A binder at this site must cover aromatic and aliphatic side chains while accommodating the charged and amide groups scattered among them, which are costly to remove from water. The surface is largely helical and belongs to a bacterial restriction system protein containing an Mrr-like N-terminal domain. The binder is an antibody Fv, numbered sequentially along each chain. All structures here are modelled, and every effect on binding is a prediction drawn from them.

The target sequence is: MNRNDLPNILYDTLDQLGGKADIVSVCKYIWEHYQTQLEHSENLFYTWQYDIRWAATELRKLGKMESAKVSSRGIWKINNRS

The starting design, which serves as the first incumbent, is: VH: EVQLVQSGAEVKKPGASVKVSCKASGYTDNYFPMHWVRQAPGQGLEWIGYIFPLISMSTYRRKFQGRVTMTADTSTSTVYMELSSLRSEDTAVYYCARYDRTTKSLGYWGQGTLVTVSS VL: DVQVTQSPSSLSASVGDRVTITCRSSQSLYYSNGKNYLSWYLHKPGKAPQLLIYEASNRASGVPDRFSGSGSGTDFTLTISSLQPEDFATYYCQQYKSVHLTFGQGTKVEIK

This is the structural model for those sequences.
């Protein structure tokens, strides 16, 4: 796993959590399902919680996540599940 | 600049538990793992495990599995390590240590907490 | 599990001596980014360990130039070019290629 895998992982995580979740719940889900991969990911093991925020920005640029201006505080939500 | 301040020395009997605290100050993110390391008298440094404070998820060295619990309180920037079923060989100085983003190694250390287990 | 082993376990030296400590890893610590995930620490009784060297050869901030690290893969060396009174301590290598960190057994540098 590397940093560039995180946008897809984040989208899939939000989808599995019902299309929206708070940031801590997203990070817990990712740890629970990707722990082994994160433990073998060099620097990403240390930085992934920070880098997942970058992944959210990337998804927003692609129109796949709701803008921070629209979302409830601390809630991440995917746009258009199609 | 990150500073780590640990709780004071403890004296315990065999079979008891001890809970050591480590408070972070300065600019710190709860995203990075906090490690615990100990040194018994006459011995080297021994890694115990780590916790990700934001999500309260931890991993322990196998030898400590079942006896150690790490927790975090992000509102006070404090992590805890609790060691149960204490034995005389658990007498050691216990350190918290944190990942340093620049070195990618343990760049910040607490002052250490002496735990003495004696009958 | 990645094990690291130091040599010697102890040594006696005088101020001004050149000191060399070796660390051998059971697995290569070299990674695809060109870096070796090996650090060196100095530890004195009653004080916290101090990071000296990271990524095998980089000095941490504030560490004097007399400390240098070298090596790659499985074999690493810490060198103190001219020992000072404050350098009498125990030195540890530590691997961090595996997230299950391991330390060498330590090398005690004592005054002769």
């Amino acid at each position: 796993m590397n940093r560039n895998d995180l946008p897809n992982i984040l989208y899939d995580t939000l989808d599995q959590l019902g299309g929206k979740a708070d940031i801590v719940s997203v990070c817990k889900y990712i740890w629970e399902h990707y722990q082994t991969q994160l433990e073998h990911s060099e620097n990403l093991f240390y930085t992934w919680q920070y880098d997942i925020r970058w992944a959210a920005t990337e998804l927003r640029k692609l129109g796949k996540m709701e803008s921070a201006k629209v979302s409830s505080r601390g809630i991440w939500k995917i746009n258009n599940r199609s | 600049e990150v500073q780590l301040v640990q709780s004071g020395a403890e004296v315990k009997k065999p079979g008891a538990s001890v809970k050591v605290s480590c408070k972070a100050s300065g600019y710190t993110d709860n995203y990075f793992p906090m490690h615990w390391v100990r040194q018994a008298p006459g011995q080297g440094l021994e890694w115990i495990g780590y916790i990700f404070p934001l999500i309260s998820m931890s991993t322990y060295r196998r030898k400590f599995q079942g006896r150690v619990t790490m927790t975090a309180d992000t509102s006070t920037s404090t992590v805890y390590m609790e060691l149960s079923s204490l034995r005389s060989e658990d007498t050691a100085v216990y350190y918290c240590a944190r990942y340093d983003r620049t070195t990618k190694s343990l760049g910040y250390w607490g002052q250490g907490t002496l735990v003495t287990v004696s009958s | 599990d990645v094990q690291v082993t130091q040599s010697p376990s102890s040594l006696s030296a005088s101020v001004g001596d050149r000191v060399t400590i070796t660390c051998r890893s059971s697995q290569s610590l070299y990674y695809s980014n060109g870096k070796n995930y090996l650090s060196w620490y100095l530890h004195k009784p009653g004080k916290a360990p101090q990071l000296l060297i990271y990524e095998a050869s980089n000095r941490a901030s504030g560490v004097p130039d007399r400390f240098s690290g070298s090596g790659s893969g499985t074999d690493f060396t810490l060198t103190i070019s001219s020992l000072q009174p404050e350098d009498f301590a125990t030195y540890y290598c530590q691997q961090y290629k595996s997230v299950h960190l391991t330390f060498g057994q330590g090398t005690k540098v004592e005054i002769k």

If heavy-chain I55L goes ahead, the incumbent is predicted to remain the better binder. Ile55, in CDR-H2, lies against target Cys27, Lys28, Trp31 and Trp48. Leucine keeps Cys27 and Trp48 and reaches Gln49, but gives up Lys28 and Trp31, while heavy-chain Leu54 loses target Val24. Since the two side chains are isomers, the position of the branch probably determines the fit.

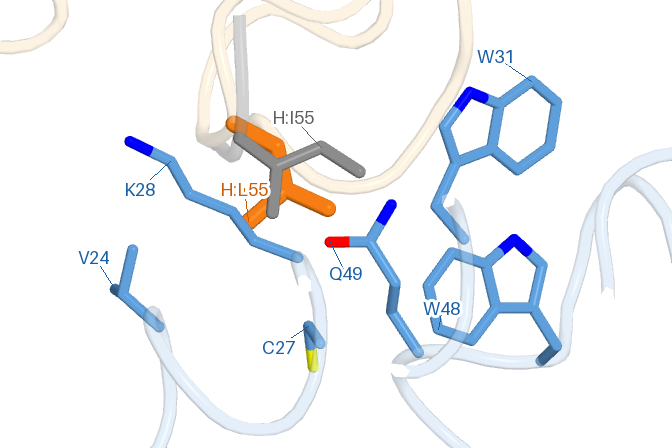
Heavy-chain I55L, with the old side chain gray, the new one orange, and target residues including Cys27, Trp31 and Trp48 blue. Here and below, any dashes link polar atoms that lie close in one sampled model; some don't hold up in repeat predictions, and the text doesn't count them.

Applied to the incumbent, heavy-chain F52R with light-chain Y31F is expected to disfavor binding strongly. Heavy-chain Phe52 ordinarily meets target Trp31 and Phe45, and light-chain Tyr31 meets target Glu42. The mutant cannot be placed reliably, so its contacts are unknown. A charge forced against aromatic rings is a plausible cause, although the two mutations are not separated.

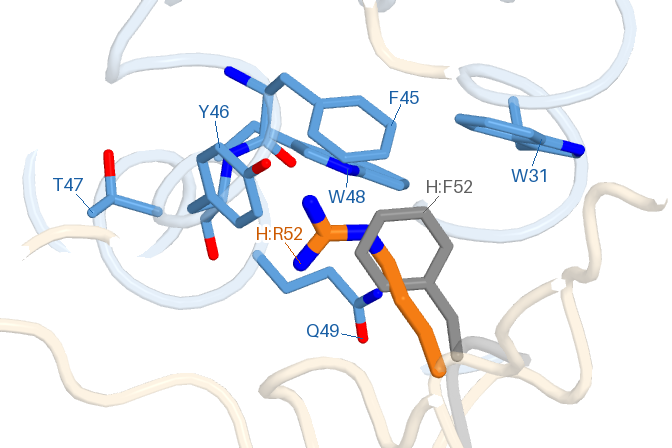
Heavy-chain F52R, superimposed on the earlier design's pose, near target Trp31, Phe45 and Trp48.

Against the target, heavy-chain Y31F with light-chain V99P makes for an essentially unchanged binder in the model. In CDR-H1, Phe31 still covers target Gln49, Tyr50 and Arg53, but lacks the hydrogen bond to Arg53. In CDR-L3, Pro99 preserves valine's contacts with target Glu39 and Phe45, and light-chain His100 gains a hydrogen bond to Glu39. The conserved packing may explain the tie, which leaves the incumbent in place.

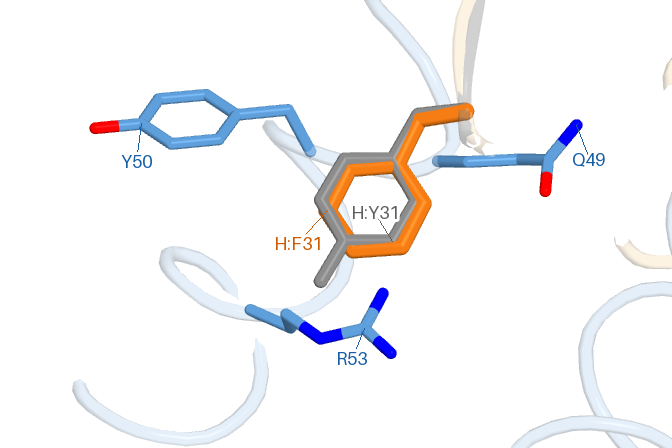
Heavy-chain Y31F beside target Gln49, Tyr50 and Arg53.

If light-chain S32A is made, the mutant is predicted to match the incumbent. Ser32, in CDR-L1, only grazes target Glu42, and alanine has no persistent contact, while light-chain Tyr37 comes to rest on Glu42. The serine appears to contribute little in this setting, but it stays.

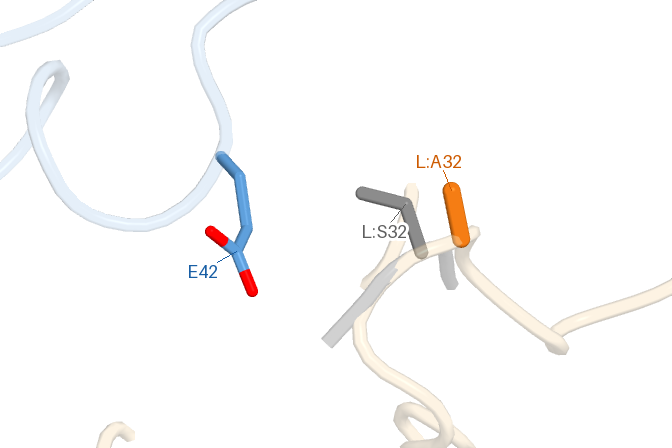
Light-chain S32A near target Glu42.

Applied to the incumbent, heavy-chain Y31M favors predicted binding. Methionine keeps the packing against target Gln49, Tyr50 and Arg53, exchanging the hydrogen bond to Arg53 for a backbone bond to Gln49. Heavy-chain Asp29 and Phe32 also engage target Tyr50, the former through a hydrogen bond as well as packing. A flexible side chain may let CDR-H1 settle more closely, and this mutant becomes the incumbent.

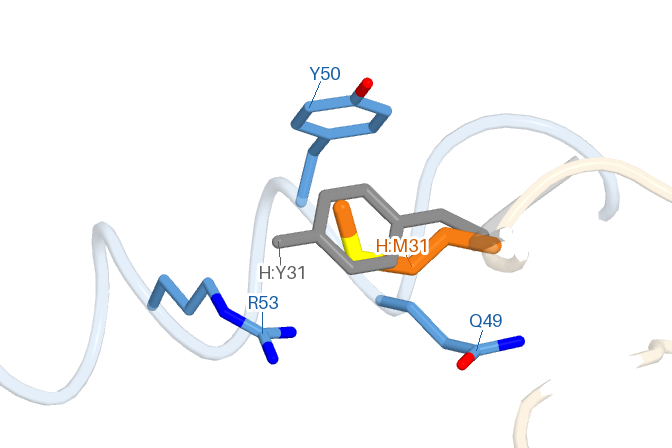
Heavy-chain Y31M with target Gln49, Tyr50 and Arg53.

Heavy-chain M57V with light-chain Y31G makes for a better predicted binder. Heavy-chain Met57 spans target Lys28, Trp31 and Glu32, whereas valine touches Trp31 alone. Light-chain Gly31 scarcely reaches target Glu42, but its neighbour Ser32 now hydrogen-bonds to that residue through both backbone and side chain. Heavy-chain Tyr99 gains target Thr47, although the recent Asp29 contacts and Met31 backbone bond disappear. Removing the tyrosine ring may give CDR-L1 access to the carboxylate, but neither mutation can be credited alone. Both are carried forward.

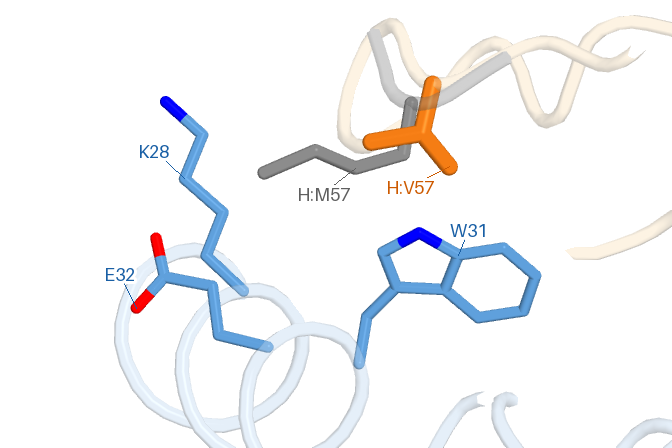
Heavy-chain M57V beside target Lys28, Trp31 and Glu32.

If heavy-chain Y50L and F52T go ahead together, the incumbent is expected to bind better than the mutant. Both original CDR-H2 rings contact target Phe45, and Phe52 also contacts target Trp31. Leu50 instead meets target Tyr46, and Thr52 meets target Gln49, while light-chain Tyr96 loses a backbone hydrogen bond to Tyr46. New contacts elsewhere apparently fail to replace the aromatic packing.

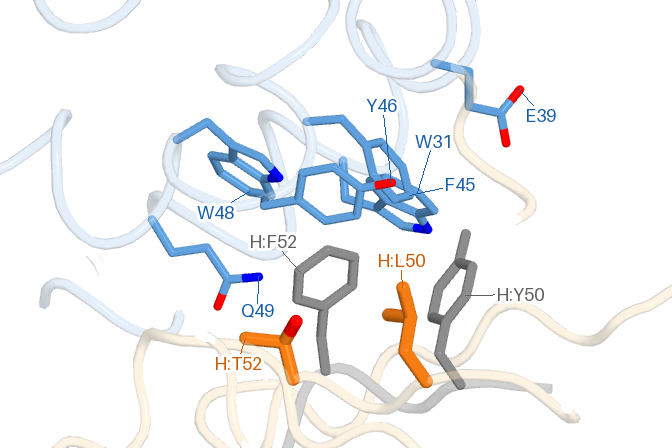
Heavy-chain Y50L and F52T among target Trp31, Phe45, Tyr46 and Gln49.

Applied to the incumbent, the heavy-chain reversion M31Y is computed to be binding-neutral. Tyrosine covers the same three target residues and restores the hydrogen bond to Arg53, while heavy-chain Leu54 gains target Gln49. Methionine is retained, though its earlier advantage seems to depend on the surrounding sequence.

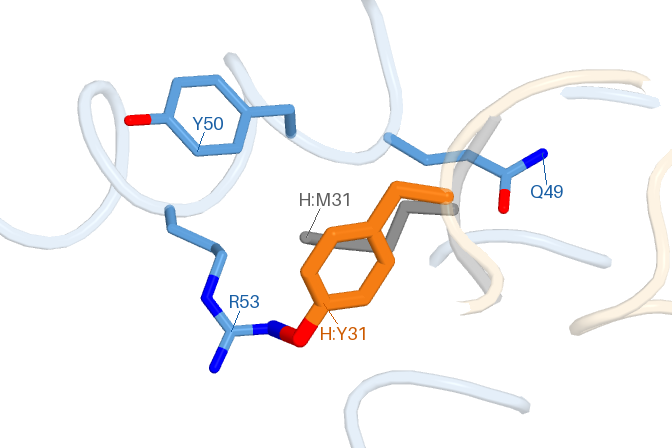
Heavy-chain M31Y against target Gln49, Tyr50 and Arg53.

Against the target, heavy-chain F52V makes for a far worse predicted binder. Valine leaves target Trp31 and Phe45 and only brushes Gln49. Heavy-chain Phe32 and Tyr99 both lose target Thr47, and new hydrogen bonds elsewhere do not compensate. This single mutation suggests that hydrophobicity is insufficient at position 52 without the reach and flat face of a ring.

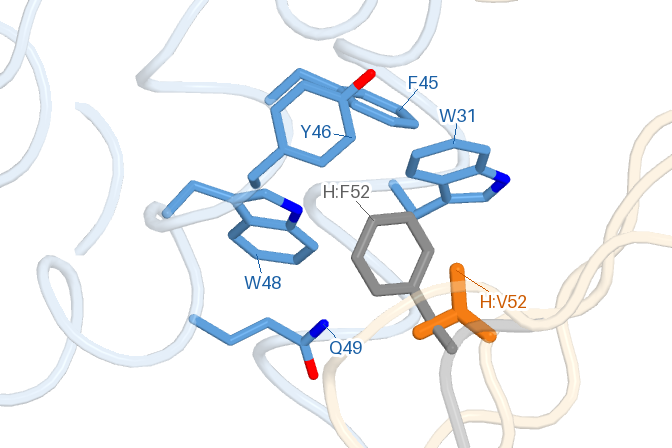
Heavy-chain F52V with target Trp31, Phe45 and Gln49.

If light-chain Y96L goes ahead, the incumbent is predicted to be outperformed. Either residue makes a backbone hydrogen bond from CDR-L3 to target Tyr46, so the direct contact does not explain the gain. The additions lie on the heavy chain, where Phe52, Leu54 and Arg101 reach target Trp48, Gln49 and Thr47, respectively. The smaller leucine may allow the whole Fv to seat differently, and it joins the incumbent.

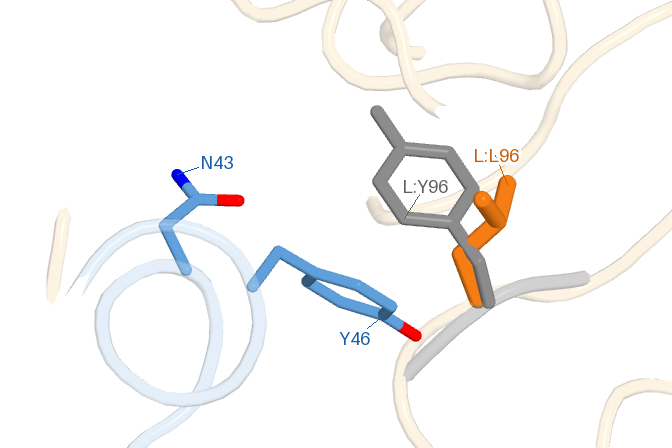
Light-chain Y96L near target Asn43 and Tyr46.

Applied to this incumbent, heavy-chain P33V disfavors modelled binding. Valine, like proline, rests on target Tyr46, but heavy-chain Phe32 loses target Thr47 and Tyr50, and light-chain Leu96 loses its bond to Tyr46. Contacts gained at target Glu39 and Glu42 do not offset this. Proline's restricted backbone probably helps to position the neighbouring ring.

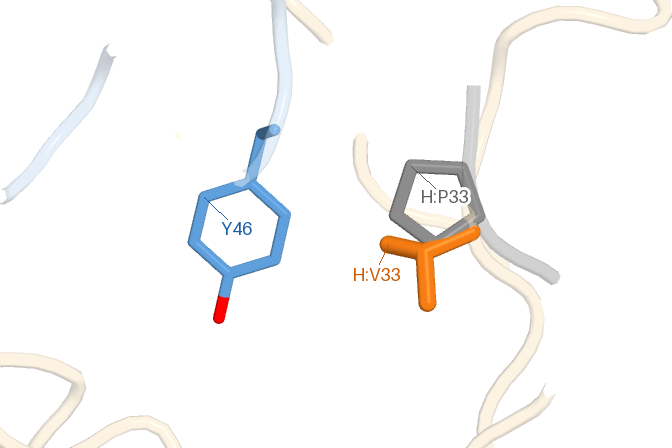
Heavy-chain P33V beside target Tyr46.

Heavy-chain M31F makes for a binder of about the same predicted strength. Phenylalanine lies over target Gln49, Tyr50 and Arg53 as methionine does, and heavy-chain Leu54 picks up target Cys27. The position appears to accept several large side chains, and methionine stays.

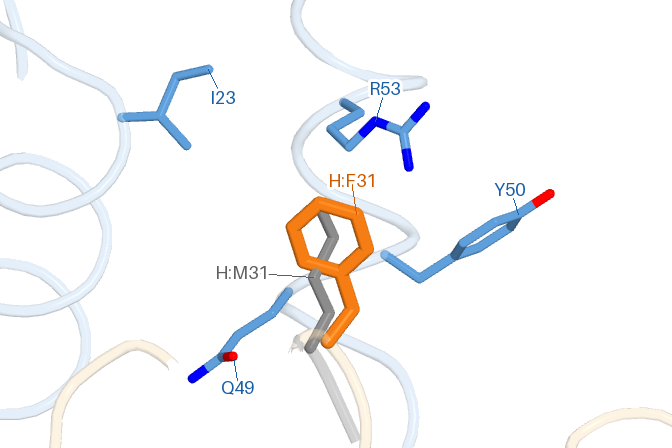
Heavy-chain M31F with target Gln49, Tyr50 and Arg53.

If heavy-chain K104R is made, the mutant is expected to bind about as well as the incumbent. Both long, basic side chains extend from CDR-H3 to target Asn43, and no other contact changes. The two seem interchangeable here, and lysine is kept.

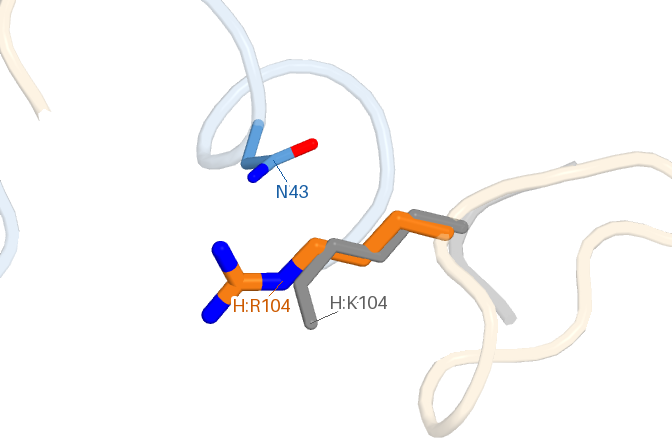
Heavy-chain K104R beside target Asn43.

Applied together, light-chain G31H and S32Y are predicted to disfavor binding severely. His31 packs against target Glu42 and hydrogen-bonds to it, but Tyr32 forfeits both of serine's bonds to that residue and merely skims target Asn2. Heavy-chain Leu54, Arg101 and Lys104 lose contacts, even as new hydrogen bonds form to target Glu39. Added bulk in CDR-L1 may displace the binder, though the share of each mutation is unresolved.

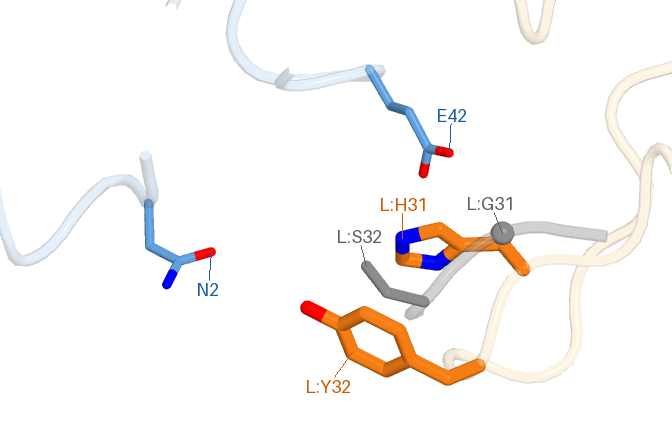
Light-chain G31H and S32Y with target Asn2 and Glu42.

Against the target, light-chain G31L alone makes for a worse predicted binder. Leucine contacts target Glu42 more fully than glycine does, yet light-chain Tyr37 loses both its packing and its hydrogen bond there, and heavy-chain Phe52 loses target Trp48. A bulky residue at this position seems to obstruct more useful partners for the carboxylate.

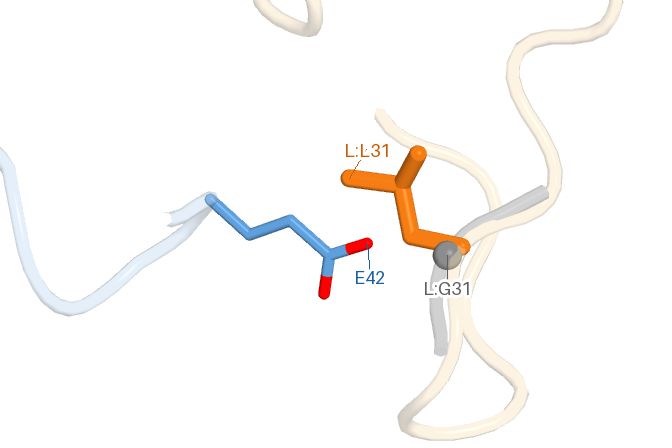
Light-chain G31L beside target Glu42.

If heavy-chain L54T goes ahead, the incumbent is matched in computed binding. Leucine's packing against target Val24 and Gln49 gives way to a threonine hydrogen bond to Gln49. Heavy-chain Asp29 and Met31 regain hydrogen bonds, while heavy-chain Arg101 loses target Tyr50 and light-chain Leu96 loses its bond to target Tyr46. The exchanges apparently balance, and Leu54 remains.

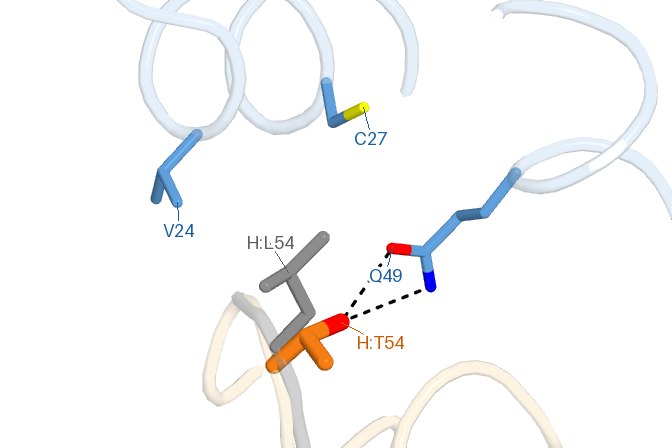
Heavy-chain L54T among target Val24, Cys27 and Gln49.

Applied to the incumbent, light-chain Y37F is predicted to be binding-neutral. The CDR-L1 ring still lies against target Glu42 and Asn43 without its hydrogen bond to Glu42, and heavy-chain Leu54 gains target Cys27. The hydroxyl therefore seems dispensable, although the mutation is not adopted.

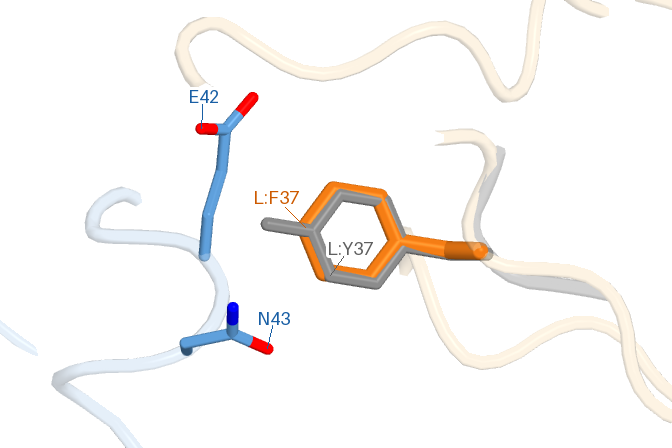
Light-chain Y37F with target Glu42 and Asn43.

The best design overall carries heavy-chain Y31M and M57V with light-chain Y31G and Y96L, and is predicted to bind far better than the start, through a confidently modelled interface. Its sequence is: VH: EVQLVQSGAEVKKPGASVKVSCKASGYTDNMFPMHWVRQAPGQGLEWIGYIFPLISVSTYRRKFQGRVTMTADTSTSTVYMELSSLRSEDTAVYYCARYDRTTKSLGYWGQGTLVTVSS VL: DVQVTQSPSSLSASVGDRVTITCRSSQSLYGSNGKNYLSWYLHKPGKAPQLLIYEASNRASGVPDRFSGSGSGTDFTLTISSLQPEDFATYYCQQLKSVHLTFGQGTKVEIK

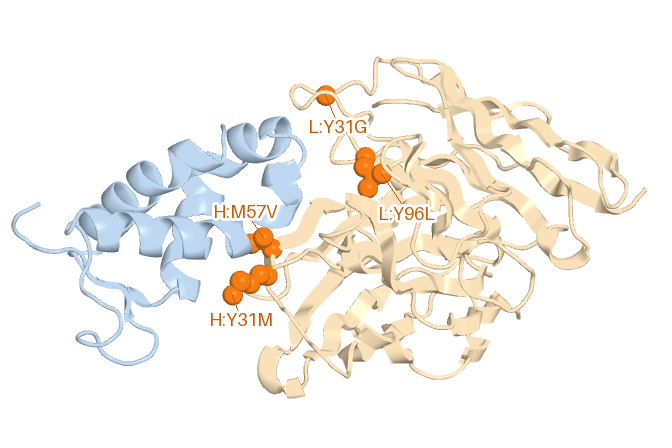
The final complex, with the target pale blue, the binder pale orange and side chains that differ from the start as orange spheres.

The predictions favor a closely fitted nonpolar surface over target Trp31, Phe45 and Trp48, supplied by an aromatic ring at heavy-chain 52 and a β-branched isoleucine at 55, with Tyr50 and Val57 alongside. Heavy-chain Pro33 is preferred against target Tyr46, where it may also orient CDR-H1. On the light chain, the models favor leucine over tyrosine at 96, and glycine at 31, which seems to leave Ser32 and Tyr37 room to engage target Glu42.

There is more latitude at heavy-chain 31, which accepts methionine, tyrosine or phenylalanine, at heavy-chain 54, which accepts leucine or threonine, and at heavy-chain 104, which accepts lysine or arginine. Light-chain 37 tolerates its ring with or without a hydroxyl. The predictions argue against removing the ring at heavy-chain 52, moving the branch at 55, exchanging the proline at 33 for valine, or crowding light-chain 31 and 32, even where such changes bring new hydrogen bonds.